The target was a DUF2586 family protein from Pseudomonas, with this sequence: TEIERYFLFIGPAPKNIGKLIPLNTQSDLDVQLGIPDSDLKQQIAAARANGSSRWAAMAAPIAPDGSWQDALSSAQREGVSVEAVVIARPAADATELQAMHTAAVELGNRYGRRVFVMAAAPGLTDAQDWSTYLEAARMLVADIAAPRVLCVPQLHRHNLGVLAGRLASAEVSIADSPMRVASGAVVGLGETPRDKDGVPLDMAVLAELDKARYS

The starting minibinder had this sequence: GRKEEEERYEETLRIIFKILFGGFDIDEEEYQKLADEFVEDFVEKGPSSAKDIYEYLLSFAKENGFINEENEEEFKQLMELFAFQMALKFKLR

This is the structural model for those sequences.
């Protein structure tokens, strides 16, 4: 039985590359991860904002082109027990998503319990309307089986971290979460995403996804 | 085989329930009861399109008192995001 389990956040940040940094609600993220914005810092900040008063995580900064696989291996060598892996750099392609699934399976076998990877997938680029984006999203996940990967398109501001924080919050006891007043609050999703033509994510876009699913 | 696929599907639904509703002030026994009801009902109704999933999530949240005037717009945004992600996730199964 695992005594202490971490949400392990791996991603680019300018400071402490190659180190493992325990974080909590009182940590100074600029001091620990660097003053410049970075994928890692932004997703961790979002997770903390959506976590409980007992929120904690393990951070593993990497170089912009660094290997999340190497960072995960380092955490394993240091004996970090992992509840979930959160990879802040958007996955490049289906092969990378498959590798994340393989890593989750290997961790699960080691721990004797299921482990998930929460992966970022690209959001809209400035060049994409919804139709183009939806096709790219479908192609990213086509023809692979990665059930241990929760793939999170970055359609809202830092929504990978938001989801990770909420999931970590759900793992704490009820006595730790006096959320009645602000029950279920979602912090920091930002504005509704819009495509290059200004069209918002809405029910019409969801219906377009459904049509393309059956074509 | 098929039993393993059903267990993974239900496990995914429990993760979604945790993300959507785990931040509410619900005791452990009530939480597990609601989570079980969510999983059972979702499996029975079987919404698979993004639109149907969104409508299901919204209905469940309203029927169980998770939506109020203070959180309605933000919670709808989260449910739209999840309907999109679930529709894509089913291709990863």
């Amino acid at each position: 039985t695992e005594i202490e389990r971490y949400f392990l956040f791996i991603g680019p940040a300018p400071k402490n590359i190659g180190k493992l940094i325990p974080l909590n609600t009182q940590s100074d993220l600029d001091v620990q991860l660097g003053i410049p914005d970075s994928d890692l810092k932004q997703q961790i900040a979002a997770a903390r904002a959506n976590g409980s008063s007992r929120w904690a995580a393990m951070a593993a900064p990497i170089a912009p082109d660094g290997s999340w696989q190497d960072a995960l291996s380092s955490a394993q060598r240091e004996g970090v027990s992992v509840e979930a892996v959160v990879i802040a750099r958007p996955a490049a392609d289906a092969t990378e998503l498959q590798a994340m699934h393989t890593a989750a399976v290997e961790l699960g076998n080691r721990y004797g319990r299921r482990v998930f990877v929460m992966a970022a997938a690209p959001g809209l680029t400035d060049a994409q309307d919804w139709s183009t984006y939806l096709e790219a999203a479908r192609m990213l996940v086509a023809d692979i089986a990665a059930p241990r990967v929760l793939c999170v398109p970055q359609l809202h501001r830092h929504n990978l971290g938001v989801l990770a924080g909420r999931l970590a919050s759900a793992e704490v006891s009820i006595a730790d979460s006096p959320m009645r007043v602000a029950s279920g609050a979602v912090v920091g999703l930002g504005e509704t995403p819009r495509d290059k033509d200004g069209v918002p994510l809405d029910m019409a876009v969801l219906a377009e996804l459904d049509k393309a699913r059956y074509s | 085989g098929r039993k393993e696929e059903e267990e993974r599907y239900e496990e995914t639904l429990r993760i979604i329930f945790k993300i959507l509703f785990g931040g509410f002030d619900i005791d452990e026994e009530e939480y597990q009861k609601l989570a079980d009801e969510f999983v059972e009902d979702f499996v029975e109704k079987g919404p698979s399109s993004a639109k149907d999933i969104y409508e299901y999530l919204l209905s469940f949240a309203k029927e169980n008192g998770f939506i109020n005037e203070e959180n309605e717009e933000e919670f709808k945004q989260l449910m739209e995001l999840f309907a999109f992600q679930m529709a894509l996730k089913f291709k990863l199964r």

All the structures and binding effects that follow came from computation, and none was measured.

We begin with I19A, in the binder's first helix, which gave a predicted loss. Ile19 had rested against the target's Leu163 and Leu167 while its backbone hydrogen-bonded to target Arg166. Alanine kept that bond and the contact with Leu167, but no longer packed against Leu163. The shorter side chain probably left part of this hydrophobic patch uncovered. The starting design remained the baseline, the best design so far and the one on which the next variant was built.

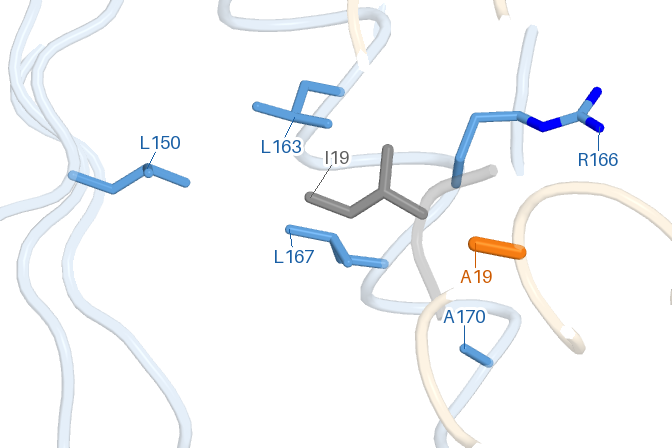
Binder replacement I19A is shown beside target Leu163, Arg166 and Leu167, with the old side chain gray, the new one orange and the target's residues blue. Each close-up shows one of several predicted models, with close polar atoms joined by dashes; the text counts only contacts that most of the models share.

The second variant combined G22M, in the loop after the binder's first helix, with K89I, in its fourth helix, and the modelled interaction got weaker. Gly22 had only grazed target Ala170, whereas Lys89 had hydrogen-bonded to the backbone of target Pro147 and Val149. An isoleucine side chain cannot make those bonds, and methionine may have crowded the loop. The variant could not be placed reliably on the target, though, and either replacement could have been responsible.

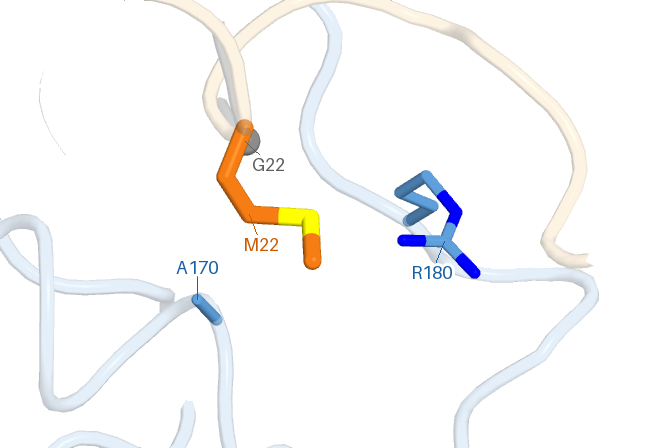
Binder replacement G22M appears with target Ala170 and Arg180.

Pairing I19Y with K89M reduced predicted binding sharply. No trustworthy pose emerged, so we have only the old contacts to reason from. Tyrosine may have been too bulky or too polar for the space that binder Ile19 had filled beside target Leu163 and Leu167, and methionine lacked the amino group that binder Lys89 had offered to the target's backbone. The two effects could not be separated.

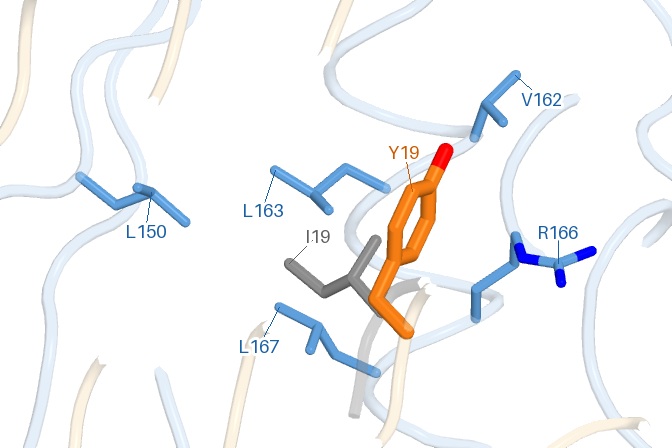
Target Leu163, Arg166 and Leu167 are drawn around binder replacement I19Y.

Next came A87G, in the binder's fourth helix, and with it a predicted gain. Ala87 had lightly brushed the target's Leu209 and Arg213, and glycine kept only the faint contact with Leu209. Those contacts did not explain the gain, particularly since glycine usually destabilizes a helix. Perhaps removing the methyl group let the helix settle more comfortably against the target. This variant became the baseline.

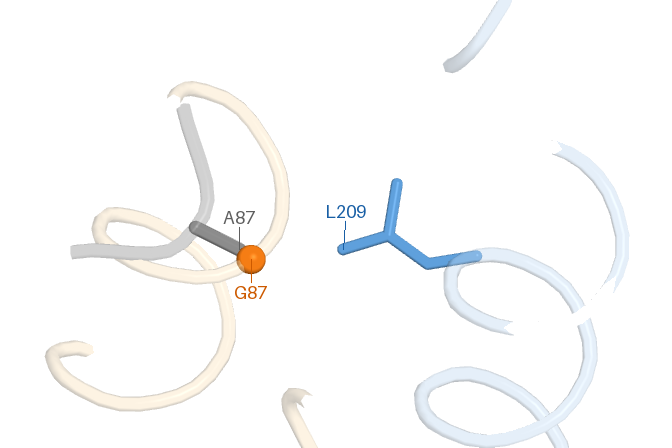
Binder replacement A87G is shown next to target Leu209.

In the same helix, L78E produced a large predicted loss. Binder Leu78 had lain against target Arg166, so you might have expected glutamate to form a salt bridge, but the variant had no dependable pose. Arginine also has a hydrocarbon stem, and this one sat near the target's Leu163, Val186 and Leu189. Burying a charge in such nonpolar surroundings probably cost more than any pairing could repay.

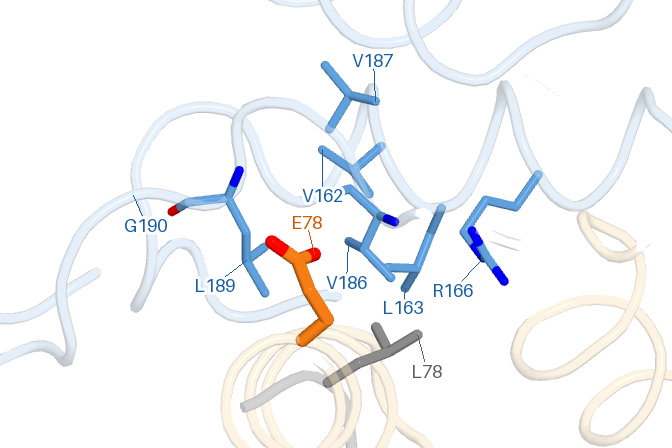
Binder replacement L78E is shown among target Leu163, Arg166, Val186 and Leu189, with the variant laid onto the baseline's pose.

With A50N in the binder's third helix and L78G in its fourth, the modelled interaction got much weaker. Ala50 had nestled against target Leu206 and made a backbone hydrogen bond to target Asp210, whereas asparagine merely skimmed the target's Met203 and Ala207. Gly78 gave up the leucine's contact with target Arg166 and only just reached target Leu189. The binder also shifted, losing the backbone hydrogen bonds from its Leu20 to target Arg166 and from its Ser48 to target Arg213, along with the contact between its Phe24 and target Ser183. One or both of the original side chains apparently helped hold it in register.

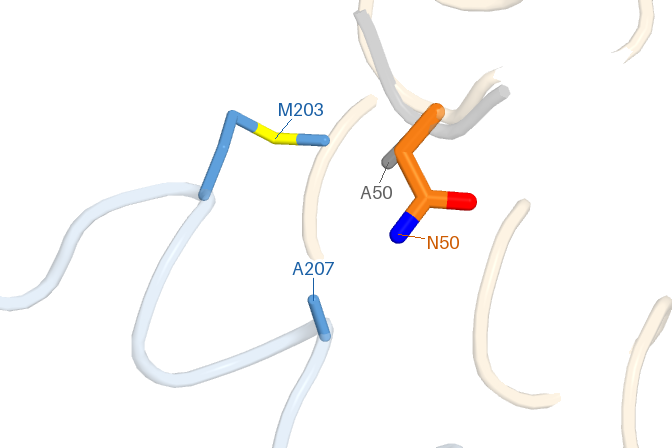
Binder replacement A50N appears near target Met203 and Ala207, with the old binder laid onto the new pose.

Predicted binding was reduced by L81M, in the binder's fourth helix. Methionine met the same target residues as leucine had, Asn159 and Leu163, but elsewhere binder Ile19 lost its contact with Leu163. That same contact had gone missing with I19A. The longer, unbranched side chain may have disturbed the way two binder helices shared one target leucine.

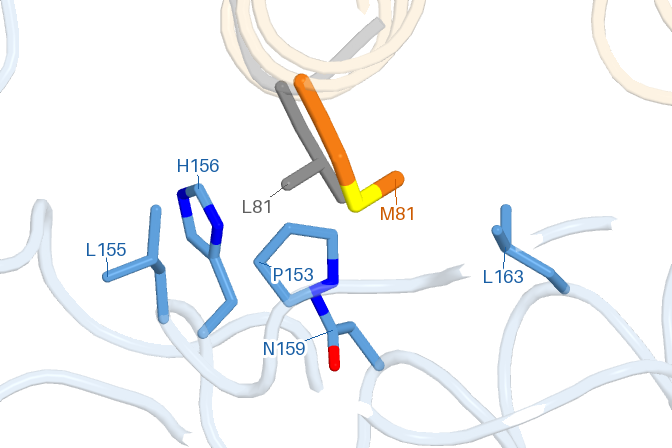
Binder replacement L81M is shown with target Leu155, Asn159 and Leu163.

The next variant carried G23I in the binder's loop and F84L in its fourth helix, and the predicted loss was large. Gly23 had made a backbone-to-backbone hydrogen bond with target Gly184. Phe84 had occupied a hydrophobic pocket formed by the target's Tyr133, Leu134, Leu155, Leu201, Leu206 and Leu209. The new pose was too uncertain to interpret. Leucine may have underfilled the pocket, or the branched isoleucine may have strained the loop, and this pair could not tell us which.

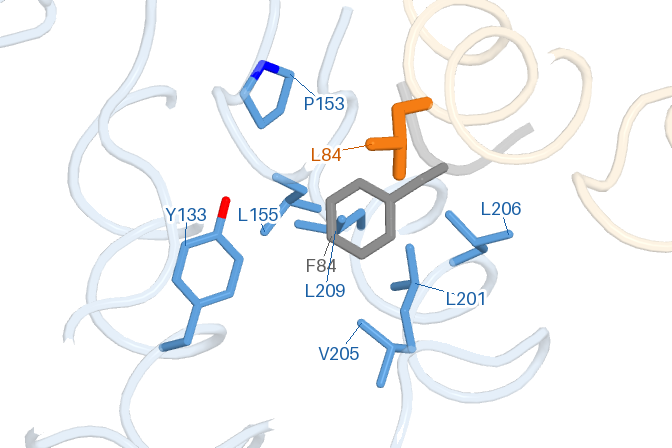
Target Tyr133, Leu155, Leu201, Leu206 and Leu209 surround binder replacement F84L.

F90Y, in the loop after the binder's fourth helix, made the modelled interaction far weaker. Phe90 had made only a glancing contact with target Arg213, and the tyrosine variant could not be positioned with confidence. The added hydroxyl may have been hard to accommodate, but so light a contact did not account for so large an effect.

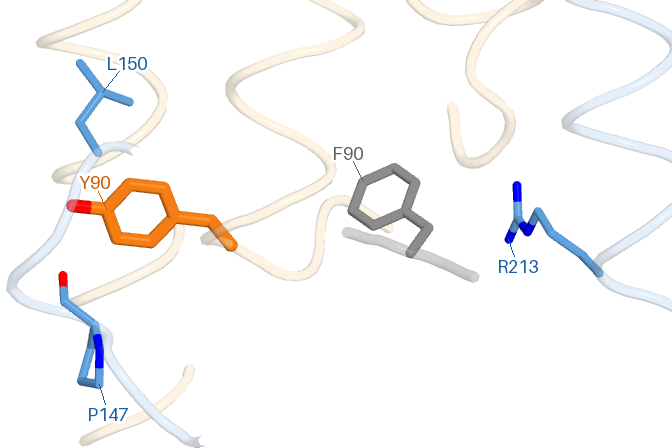
Binder replacement F90Y is shown with target Pro147, Leu150 and Arg213, the variant being laid onto the baseline's pose.

At the end of the binder's first helix, L20M and F21Y together greatly reduced predicted binding. Leu20 had hydrogen-bonded to target Arg166 through its backbone, and Phe21 had no lasting contact with the target. The variant yielded no reliable pose. Since neither old side chain was a clear part of the interface, one or both may have supported the binder's own fold, and so positioned that backbone.

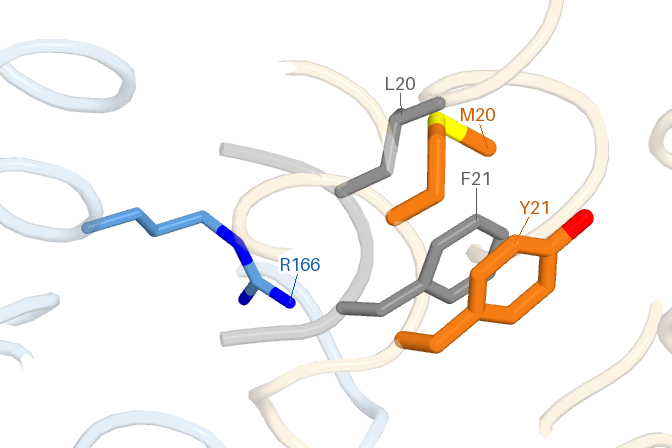
Binder replacements L20M and F21Y appear alongside target Arg166.

Earlier in that helix, I15Q brought a large predicted loss. In the baseline, binder Ile15 only brushed target Leu167, although in the starting design it had sat against both that residue and target Phe116. With glutamine, the binder's placement became uncertain. A polar amide probably suited this nonpolar surface poorly, though the baseline's faint contact hardly explained the size of the loss.

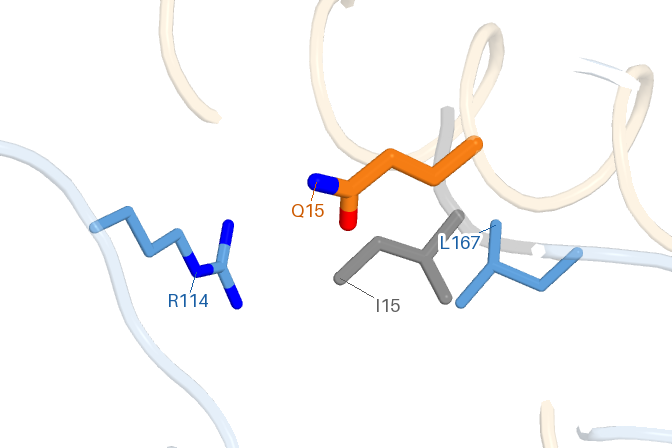
Binder replacement I15Q is drawn with target Arg114 and Leu167.

Then came G23P, in the loop after the binder's first helix, and predicted binding was improved. Glycine's backbone hydrogen bond with target Gly184 gave way to a proline ring resting against target Arg166. Elsewhere, binder Tyr31 gained a contact with target Ile174, while binder Lys91 came close to target Arg138, a potentially repulsive pairing. The new packing, perhaps helped by a stiffer loop, seemed to outweigh the costs. G23P joined A87G in the baseline.

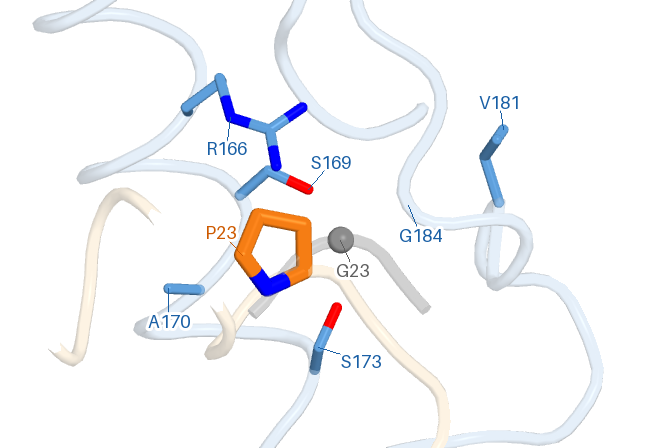
Binder replacement G23P is shown among target Arg166, Ala170, Val181 and Gly184.

When E80L, in the binder's fourth helix, was combined with F90L, in the loop beyond it, the modelled interaction got stronger. Glu80 had hovered at the edge of the target's Leu201, Asp202 and Leu206, and leucine settled against the latter two. That plausibly added hydrophobic contact while removing a negative charge near an aspartate. Leu90 lay against target Arg213, where Phe90 had by now had no consistent partner.

The neighbouring residues responded too. Binder Leu88 reached target Val141, and target Arg213 gained a backbone hydrogen bond from binder Lys91 and a contact with binder Leu92. In exchange, the binder lost the hydrogen bonds from its Ser49 to target Asp210 and from its Lys89 to the backbone of target Val149, as well as the contact between its Phe84 and target Leu209. Neither replacement was tested alone, so the credit went to the pair, and both entered the baseline.

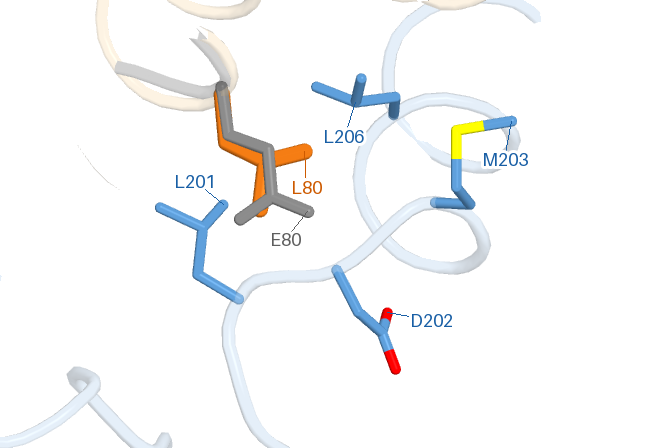
Binder replacement E80L appears beside target Leu201, Asp202 and Leu206.

E28R, in the binder's second helix, left predicted binding essentially unchanged. Glutamate and arginine alike only grazed target Ile174, which suggested that charge mattered little here. The recently gained contacts of binder Leu88, Lys91 and Leu92 with target Val141 and Arg213 disappeared without evident cost, a reason for caution about crediting them with the previous gain. The baseline kept Glu28.

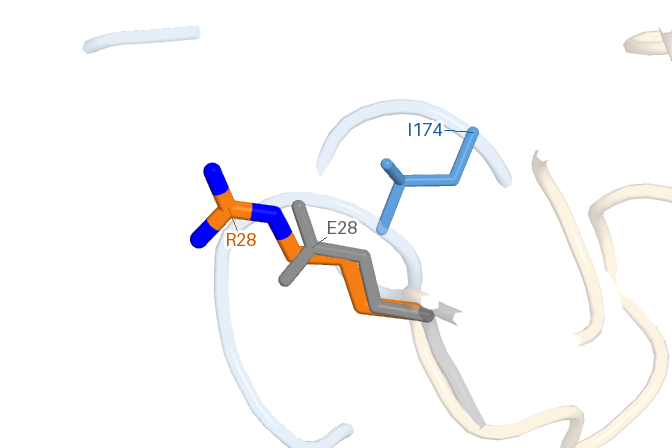
Binder replacement E28R is shown near target Ile174.

Further along that helix, E40D gave neither a clear predicted gain nor a clear loss. Neither acidic side chain held a contact with the target, and the charge was preserved. Binder Glu74 lost its contact with target Val186, apparently with little consequence. This replacement was not carried forward.

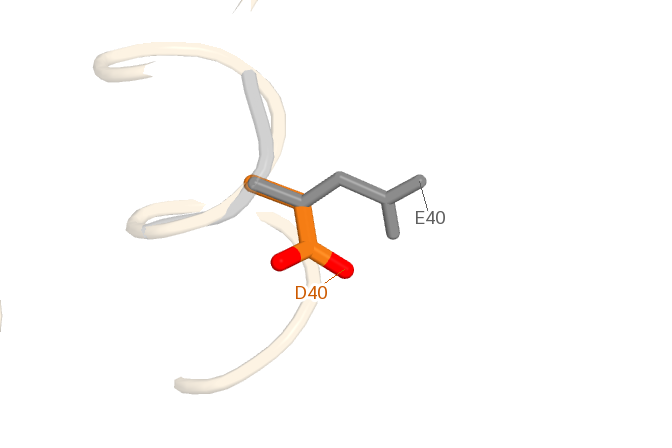
Binder replacement E40D is shown alone, with no target residue close enough to be drawn.

Combining P23W in the binder's loop with G87Y in its fourth helix led to a large predicted loss. Tryptophan kept proline's contact with target Arg166, hydrogen-bonded to that residue's backbone and reached target Val181. Tyrosine pressed against target Leu209, which glycine had scarcely met. The binder's Ile15, Ala50 and Phe84 even gained contacts with the target's Leu167, Leu209 and Ala137, respectively.

However, binder Ser48 lost its backbone hydrogen bond to target Arg213, and the binder's Leu78 and Leu88 came away from the target's Arg166 and Leu209. One or both large rings may have made their contacts at the expense of the overall fit. The baseline retained Pro23 and Gly87.

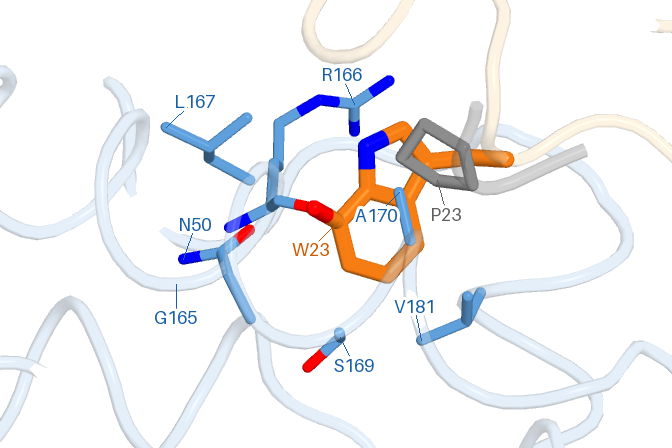
Binder replacement P23W is drawn with target Arg166, Ser169, Ala170 and Val181.

With F84Y, in the binder's fourth helix, predicted binding was greatly reduced. Tyrosine still met the target's Tyr133, Leu134, Pro153 and Leu155 and picked up its Leu209, but lost its Leu201, Val205 and Leu206. Farther away, binder Glu74 parted from target Val186, and the binder's Leu90 and Lys91 lost their hold on target Arg213. The likely cause was a hydroxyl group that the hydrophobic pocket could not accept without displacing the ring. Phe84 stayed.

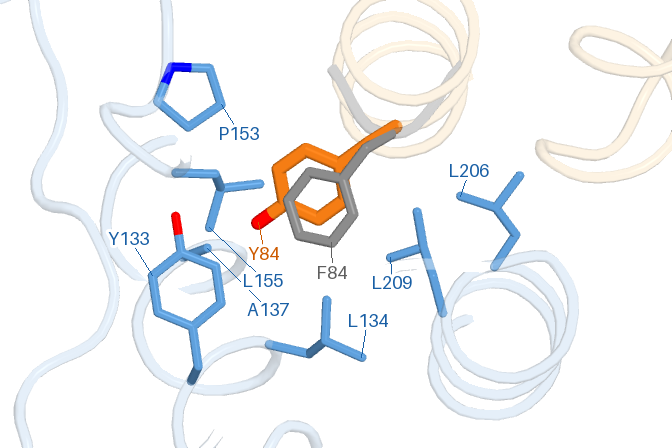
Binder replacement F84Y is shown among target Tyr133, Leu134, Pro153, Leu155 and Leu209.

The best design overall therefore carried G23P, E80L, A87G and F90L, and its modelled interaction was far stronger than that of the starting design.

Its sequence was: GRKEEEERYEETLRIIFKILFGPFDIDEEEYQKLADEFVEDFVEKGPSSAKDIYEYLLSFAKENGFINEENEEEFKQLMLLFAFQMGLKLKLR

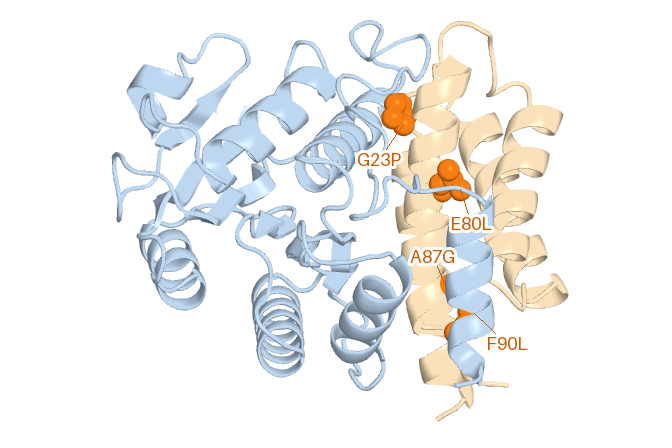
The whole final complex is shown with the target pale blue, the binder pale orange and the side chains that differ from the start as orange spheres.

So what did this target want from a binder? The predictions favored closely fitted nonpolar side chains on the binder's first and fourth helices. These were phenylalanine at 84 for the pocket around target Tyr133, Leu155 and Leu206, leucines at 78 and 81 against target Arg166 and Asn159, and isoleucines at 15 and 19 for the patch of target Phe116, Leu163 and Leu167. They also favored proline at binder position 23, glycine at 87 and, as a pair, leucines at 80 and 90. The best design kept backbone hydrogen bonds to the target's Arg166, Asp210 and Arg213, while binder positions 28 and 40 tolerated the replacements tried.

The predictions argued against the polar or charged side chains tried at binder positions 15 and 78, tyrosine at 84 or 90, alanine at 19 and methionine at 81. Large aromatic rings at 23 and 87 together were also disfavored, despite the contacts they added. On this surface, a side chain was expected to help most when it suited its own site and let the binder's other anchors stay seated.